Biochemist: The target is the MAM domain of Xenopus laevis Neuropilin-1: HSDLDCKFGWGSQKTVCNWQHDISSDLKWAVLNSKTGPVQDHTGDGNFIYSEADERHEGRAARLMSPVVSSSRSAHCLTFWYHMDGSHVGTLSIKLKYEMEEDFDQTLWTVSGNQGDQWKEARVVLHKTMKQYQVIVEGTVGKGSAGGIAVDDIIIANHISPSQCRA

The starting nanobody, numbered sequentially, is: QWQLVESGGGLVQAGGSLRLSCTASGRISTLIVAGWYRQTAGNEREWVAYIDVDGNTKYADSVKGRFTISRDNAKNTVYLQMNSLKPEDTAVYYCAASSQYYDYDPENYDFDSWGQGTPVTVSS

A model of the two together, with the target as the first chain:
């Protein structure tokens, strides 16, 4: 298991595992469970993180930050599931924040707007690098008041090759 | 899948300008990285310029100060503004792009997709 793995807990046991909320951002991801949230988690009874559309907060972001990843001599495959249903759902991004570079995030992957009422799997290559970094899961609030962004089951899939991850 | 389509090439006098466009069509959300390359007959493709989704750019030394790469994310379009053109800039220009960031080195980037190319001729 990787330090980056997080399924966000079960039932009343809500957690962001080894990740941490970015306290400098305007919003925070909420941890919701399937029975009381606006969607079921991808497996039906676990928890997930959620960022709701809110016209008062258009353009503001919630950021969840991984533990610091030491330099990597090989690429890794980050997998997760996301649900983005609604006309105003906003933008979901995966970024790298390098520890030695102020005010700079490198966007690796992003998706915006309505993706339908279904969970989708994403696979994002974490490229090899000599630099230390944190992975950022960022949800930016869209215009309006309908929908939201859910993310679940963040896993480093060591058995998936870089080429399979790119597919 | 998705495809890249270049436009804007043609014949121009030395010292002139052209603007190339490269638009992604099909099922794609966002171009995360894009670049321009050029190729003359009998030679390997040469990197020209690179841009990522955050607006960071890099240029080959031979075009610095003359060429500008830019993008319009809403249109999934990347541009190459070529000014002060020289006969040596004559080539077929190719755009390339990926929907994820895979590699740090724009000169050796393994892009997901390549355009068909648009010819540019700079006459004396």
């Amino acid at each position: 298991h990787s330090d980056l793995d997080c399924k966000f807990g079960w039932g009343s046991q809500k957690t962001v595992c080894n990740w941490q909320h970015d306290i400098s951002s305007d919003l925070k991801w909420a941890v919701l469970n399937s029975k009381t949230g606006p969607v079921q988690d991808h497996t039906g009874d676990g928890n997930f993180i959620y960022s709701e559309a809110d016209e008062r907060h258009e353009g503001r972001a919630a950021r969840l930050m991984s533990p610091v990843v030491s330099s990597s001599r090989s690429a890794h495959c980050l997998t997760f599931w996301y649900h983005m249903d609604g006309s105003h759902v906003g933008t979901l991004s995966i970024k790298l924040k390098y520890e030695m570079e102020e005010d700079f995030d490198q966007t690796l992957w992003t998706v915006s707007g309505n993706q339908g009422d279904q969970w989708k799997e994403a696979r994002v290559v974490l490229h090899k690098t000599m630099k230390q970094y944190q992975v950022i899961v960022e949800g930016t609030v869209g215009k309006g008041s309908a929908g939201g962004i859910a993310v679940d089951d963040i896993i480093i899939a060591n058995h998936i090759s870089p080429s399979q991850c790119r597919a | 899948q998705w495809q890249l389509v270049e436009s804007g090439g043609g014949l121009v006098q030395a010292g002139g300008s052209l603007r190339l466009s490269c638009t992604a069509s099909g099922r794609i959300s966002t171009l995360i990285v894009a670049g321009w390359y050029r190729q003359t007959a009998g030679n390997e493709r040469e990197w020209v310029a690179y841009i990522d989704v955050d607006g960071n750019t890099k240029y080959a030394d031979s075009v610095k100060g003359r060429f500008t790469i830019s993008r319009d994310n809403a249109k999934n379009t990347v541009y190459l503004q070529m000014n002060s053109l020289k006969p040596e800039d004559t080539a077929v220009y190719y755009c390339a792009a990926s929907s994820q960031y895979y590699d740090y080195d724009p000169e050796n980037y393994d892009f997901d997709s390549w355009g068909q190319g648009t010819p540019v001729t700079v006459s004396s």

Structural biologist: Every structure and binding effect here is computed rather than measured.

Biochemist: The binder's Gln100, in CDR3, rests against target Trp109 and hydrogen-bonds to the backbone of Arg123 and Val125. Would the Q100Y variant lose grip?

Structural biologist: Yes, its predicted grip loosens, and no reliable pose emerges. Tyrosine probably cannot reproduce the amide's bonds to that target strand.

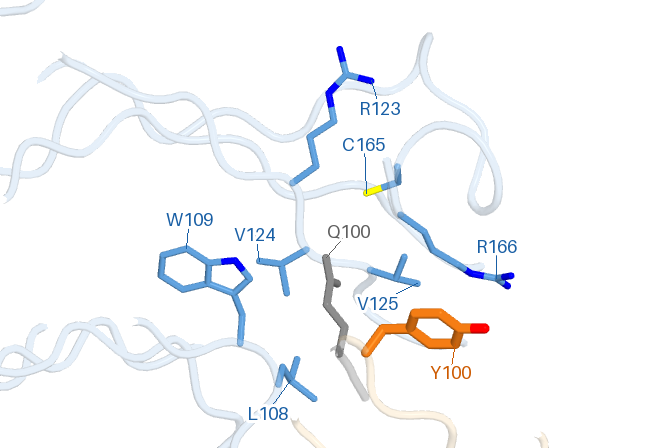
Q100Y near target Trp109, Arg123 and Val125, with the old side chain gray, the new one orange and target residues blue. The close-ups each come from a single predicted structure, whose polar contacts are dashed; some don't hold up in repeat predictions, and the text doesn't count them.

Biochemist: Q100L+Y102P also replaces the binder's Tyr102, which lies against target Val125 and Arg166. Is that affinity-enhancing, affinity-reducing or neutral?

Structural biologist: Strongly affinity-reducing in the prediction, with an uncertain pose. Leucine's side chain cannot hydrogen-bond and proline may distort CDR3, but their effects cannot be separated.

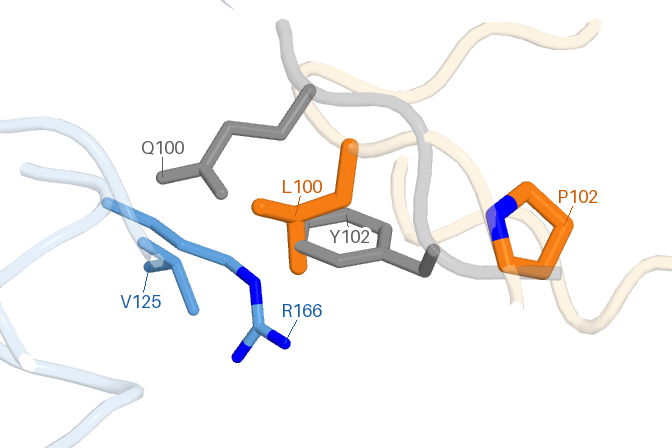
Q100L+Y102P with target Val125 and Arg166, the old binder overlaid on the new pose.

Biochemist: In CDR1, Ser29 grazes target Thr110 and Val111, while CDR3's Asp110 makes a salt bridge and a backbone hydrogen bond with target Arg166. Does S29T+D110T impair binding?

Structural biologist: Yes, predicted binding is impaired. The placement is too doubtful to read contacts from, and either mutation could be responsible.

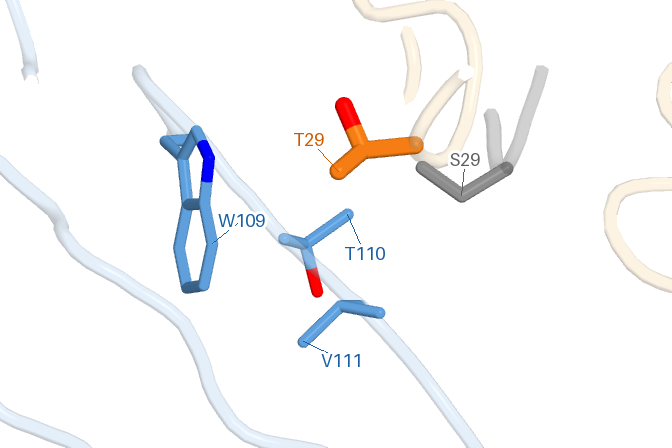
S29T with target Trp109, Thr110 and Val111.

Biochemist: Y102M+D110L replaces two binder residues that touch target Arg166. Would this variant lose grip?

Structural biologist: No, its modelled grip stays about the same. Met102 still touches target Arg166, but Leu110 has no steady partner, and the salt bridge from binder Asp112 goes too. Those bridges seem dispensable here, perhaps offset by new contacts such as binder Gln100 against that arginine.

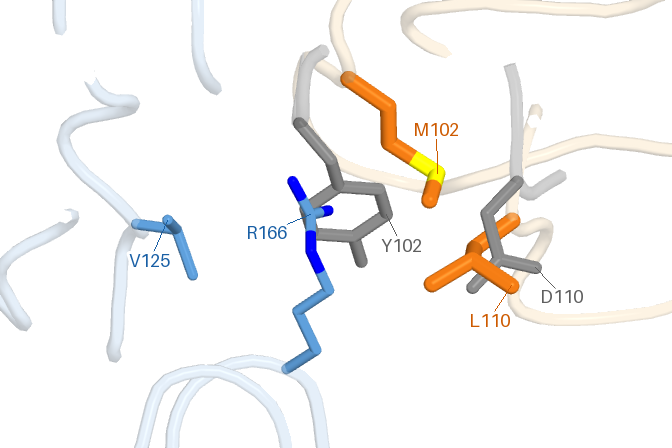
Y102M+D110L with target Val125 and Arg166.

Biochemist: S29Y+D112K changes the binder's lightly engaged Ser29 and its Asp112, which pairs with target Arg166. How would you classify it?

Structural biologist: As affinity-reducing, by prediction, with no dependable pose. Lysine may repel the arginine, or tyrosine may fit poorly in CDR1.

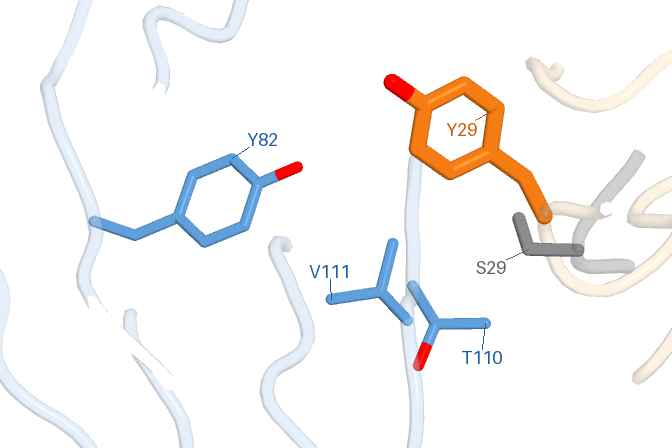
S29Y with target Tyr82, Thr110 and Val111.

Biochemist: N56A+Y102Q alters CDR2's Asn56, which just brushes target Phe104, and removes the binder's ring beside target Val125 and Arg166. Does it impair binding?

Structural biologist: No, computed binding is left about intact. Ala56 makes no lasting contact, while Gln102 touches and hydrogen-bonds to target Arg166. As with methionine, this suggests binder position 102 can do without a ring.

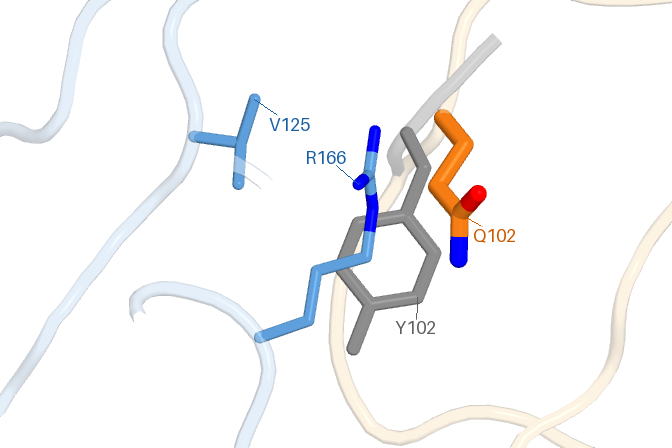
Y102Q with target Val125 and Arg166.

Biochemist: The binder's Tyr101 contacts target Gln106, Leu108 and His127, hydrogen-bonding to the first and pairing backbones with the second. Would Y101T loosen the grip?

Structural biologist: No, the expected grip is much the same. Thr101 keeps both interactions with target Leu108 and bonds to the backbone of Thr107, although binder Ile32 loses some packing. The backbone pairing evidently needs no large side chain.

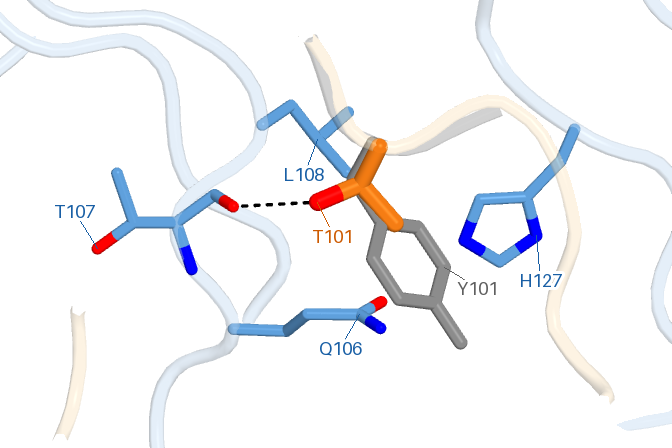
Y101T with target Gln106, Thr107, Leu108 and His127.

Biochemist: Q100F+Y101T makes that same mutation and replaces the glutamine bonded to target Arg123 and Val125. Enhancing, reducing or neutral?

Structural biologist: Predicted to be affinity-reducing, and the pose is unresolved. Since Y101T alone is neutral, phenylalanine is the likely cause, presumably because it too lacks the amide.

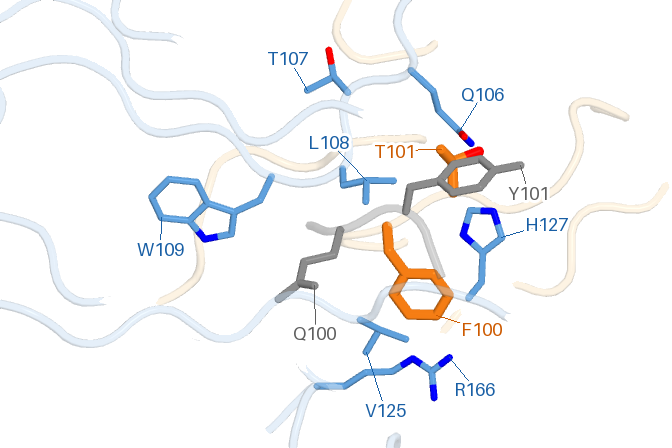
Q100F+Y101T with target Leu108, Trp109, Val125 and His127.

Biochemist: V53N+Q100V changes that glutamine along with CDR2's Val53, which sits against target Thr107. Is binding impaired?

Structural biologist: Yes, predicted binding is severely impaired, so the starting nanobody remains the best design so far. There is no trustworthy pose. Losing the amide fits the earlier pattern, though a polar residue at binder position 53 may add to the damage.

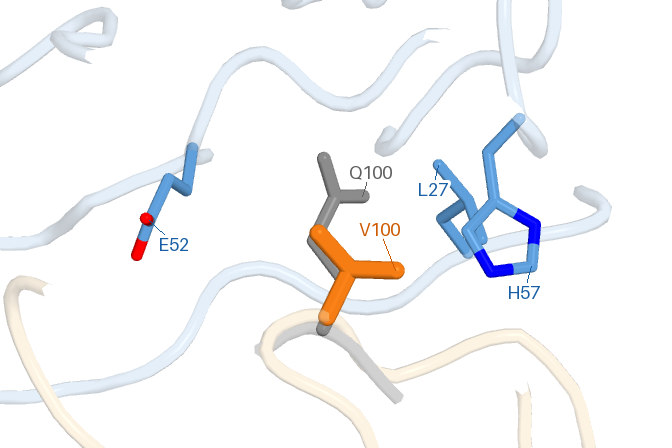
Q100V with target Leu27, Glu52 and His57, the old binder overlaid on the new pose.

Biochemist: N56R replaces the binder asparagine that skims target Phe104. Would the nanobody lose grip?

Structural biologist: No, its predicted grip tightens greatly, making this the best design so far. Arg56 lies against target Phe104 and hydrogen-bonds to the backbone of Asp105. Its length probably lets it engage a loop that asparagine hardly reaches and alanine misses.

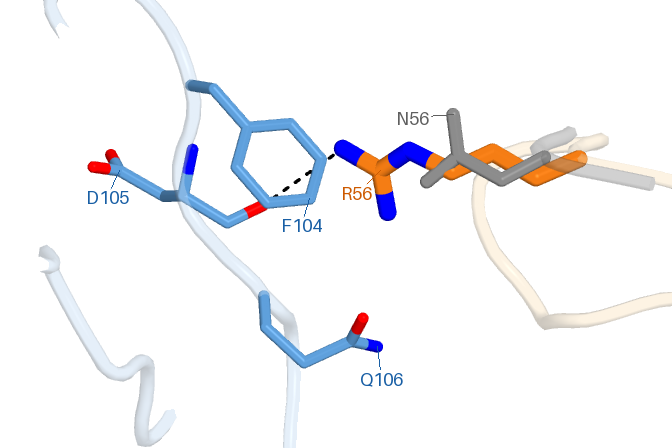
N56R with target Phe104, Asp105 and Gln106.

Biochemist: With N56R carried forward, the binder's Tyr104 in CDR3 hydrogen-bonds to target Arg166. How does Y104E classify?

Structural biologist: Affinity-reducing, as modelled. Glu104 forms a salt bridge with target Arg166, but binder Asp110 loses its own, and binder Gln100 comes off target Trp109. The acids may simply compete for one arginine.

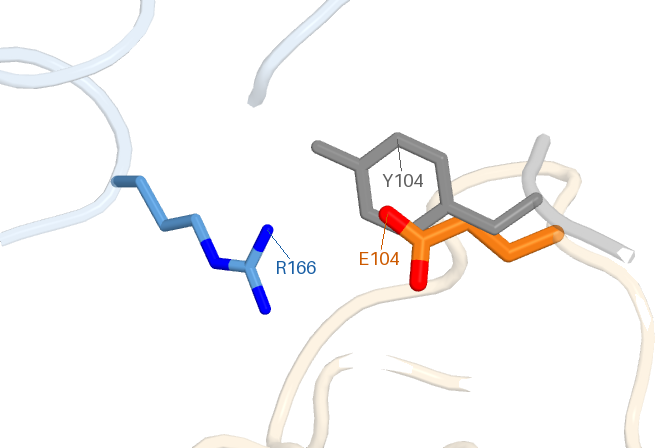
Y104E with target Arg166.

Biochemist: D103S+Y104E replaces the same tyrosine plus binder Asp103, which now touches target His127. Does the pair impair binding?

Structural biologist: No, it slightly improves predicted binding, and both mutations join N56R. Ser103 has no stable contact, while Glu104 instead touches target His127 and hydrogen-bonds to Thr129. Removing the neighbouring negative charge may let the glutamate settle there, though the effect of D103S alone is unknown.

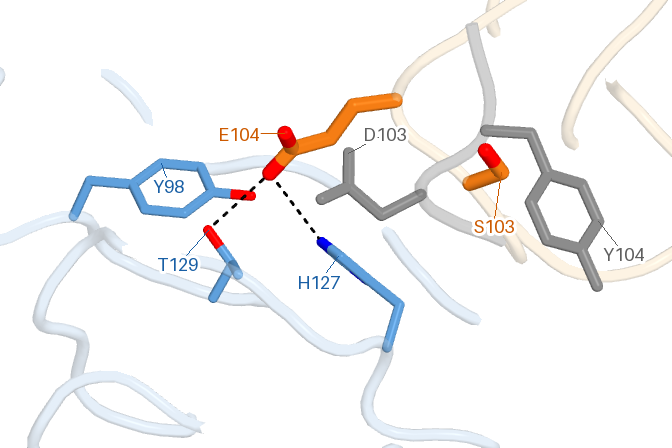
D103S+Y104E with target Tyr98, His127 and Thr129, the old binder overlaid on the new pose.

Biochemist: In that design, binder Tyr101 still contacts target Gln106, Leu108 and His127 and keeps its backbone pairing. Would Y101V cost any grip?

Structural biologist: No, the computed grip tightens slightly, so it is kept. Val101 nestles against target Leu108 and His127 without the backbone bond. Binder Ile32 regains target Thr107 and Leu108 but leaves Thr110, and binder Asp54 bonds to the backbone of target Thr107. A compact nonpolar residue may help these loops seat on the strand.

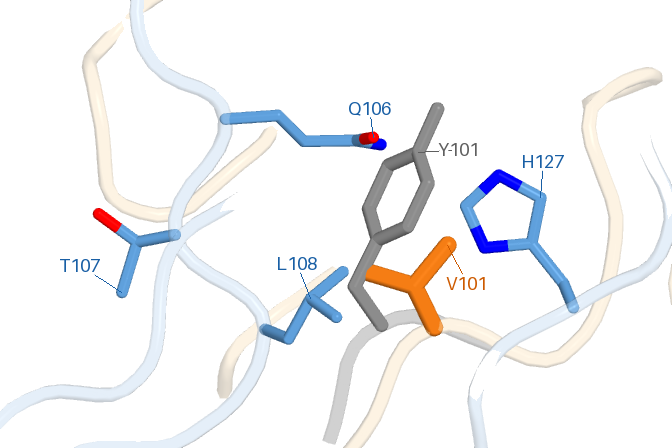
Y101V with target Gln106, Thr107, Leu108 and His127.

Biochemist: CDR1's Thr30 leans on target Thr110. Is T30Q enhancing, reducing or neutral?

Structural biologist: Neutral in the prediction, and not retained. Gln30 keeps that contact, and binder Ser29 gains a hydrogen bond to the backbone of target Ser112. The contacts do not explain why this brings no benefit.

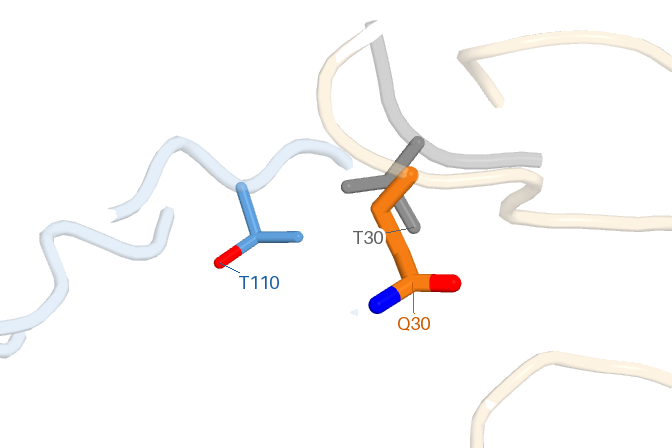
T30Q with target Thr110.

Biochemist: Which design comes out best overall?

Structural biologist: N56R+Y101V+D103S+Y104E, which has a confidently modelled interface and is predicted to bind far better than the start: QWQLVESGGGLVQAGGSLRLSCTASGRISTLIVAGWYRQTAGNEREWVAYIDVDGRTKYADSVKGRFTISRDNAKNTVYLQMNSLKPEDTAVYYCAASSQVYSEDPENYDFDSWGQGTPVTVSS

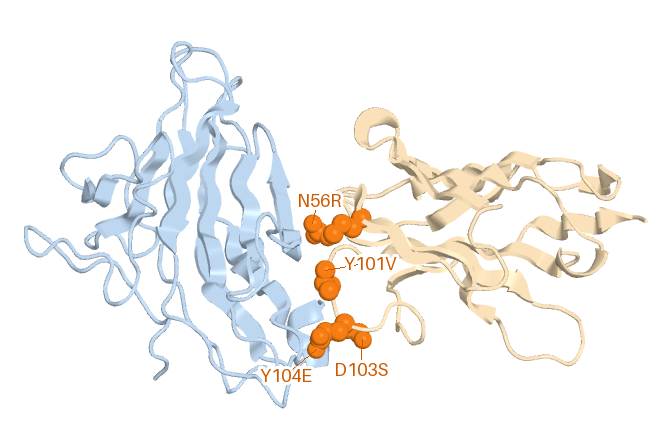
The final complex, with the target pale blue, the binder pale orange and the mutated side chains as orange spheres.

Biochemist: So what does this target want from a binder?

Structural biologist: The predictions favor side chains that hydrogen-bond to its backbone: above all Gln100, against the target's Arg123 to Val125 strand, and the long Arg56, reaching target Phe104 and Asp105. Binder Thr30, Ile32, Val53 and Asp54 cover the target's Thr107 to Thr110 stretch, though their individual importance is unsettled. Smaller predicted gains come from compact valine at binder position 101 and from Glu104 accompanied by Ser103.

Around target Arg166, binder Tyr102, Asp110 and Asp112 supply packing and complementary charge, with some room for substitution. The predictions argue against aromatic or aliphatic replacements for binder Gln100, and against Glu104 beside Asp103. Lysine at binder position 112 and larger residues at 29 deserve caution, although that evidence comes only from paired mutations.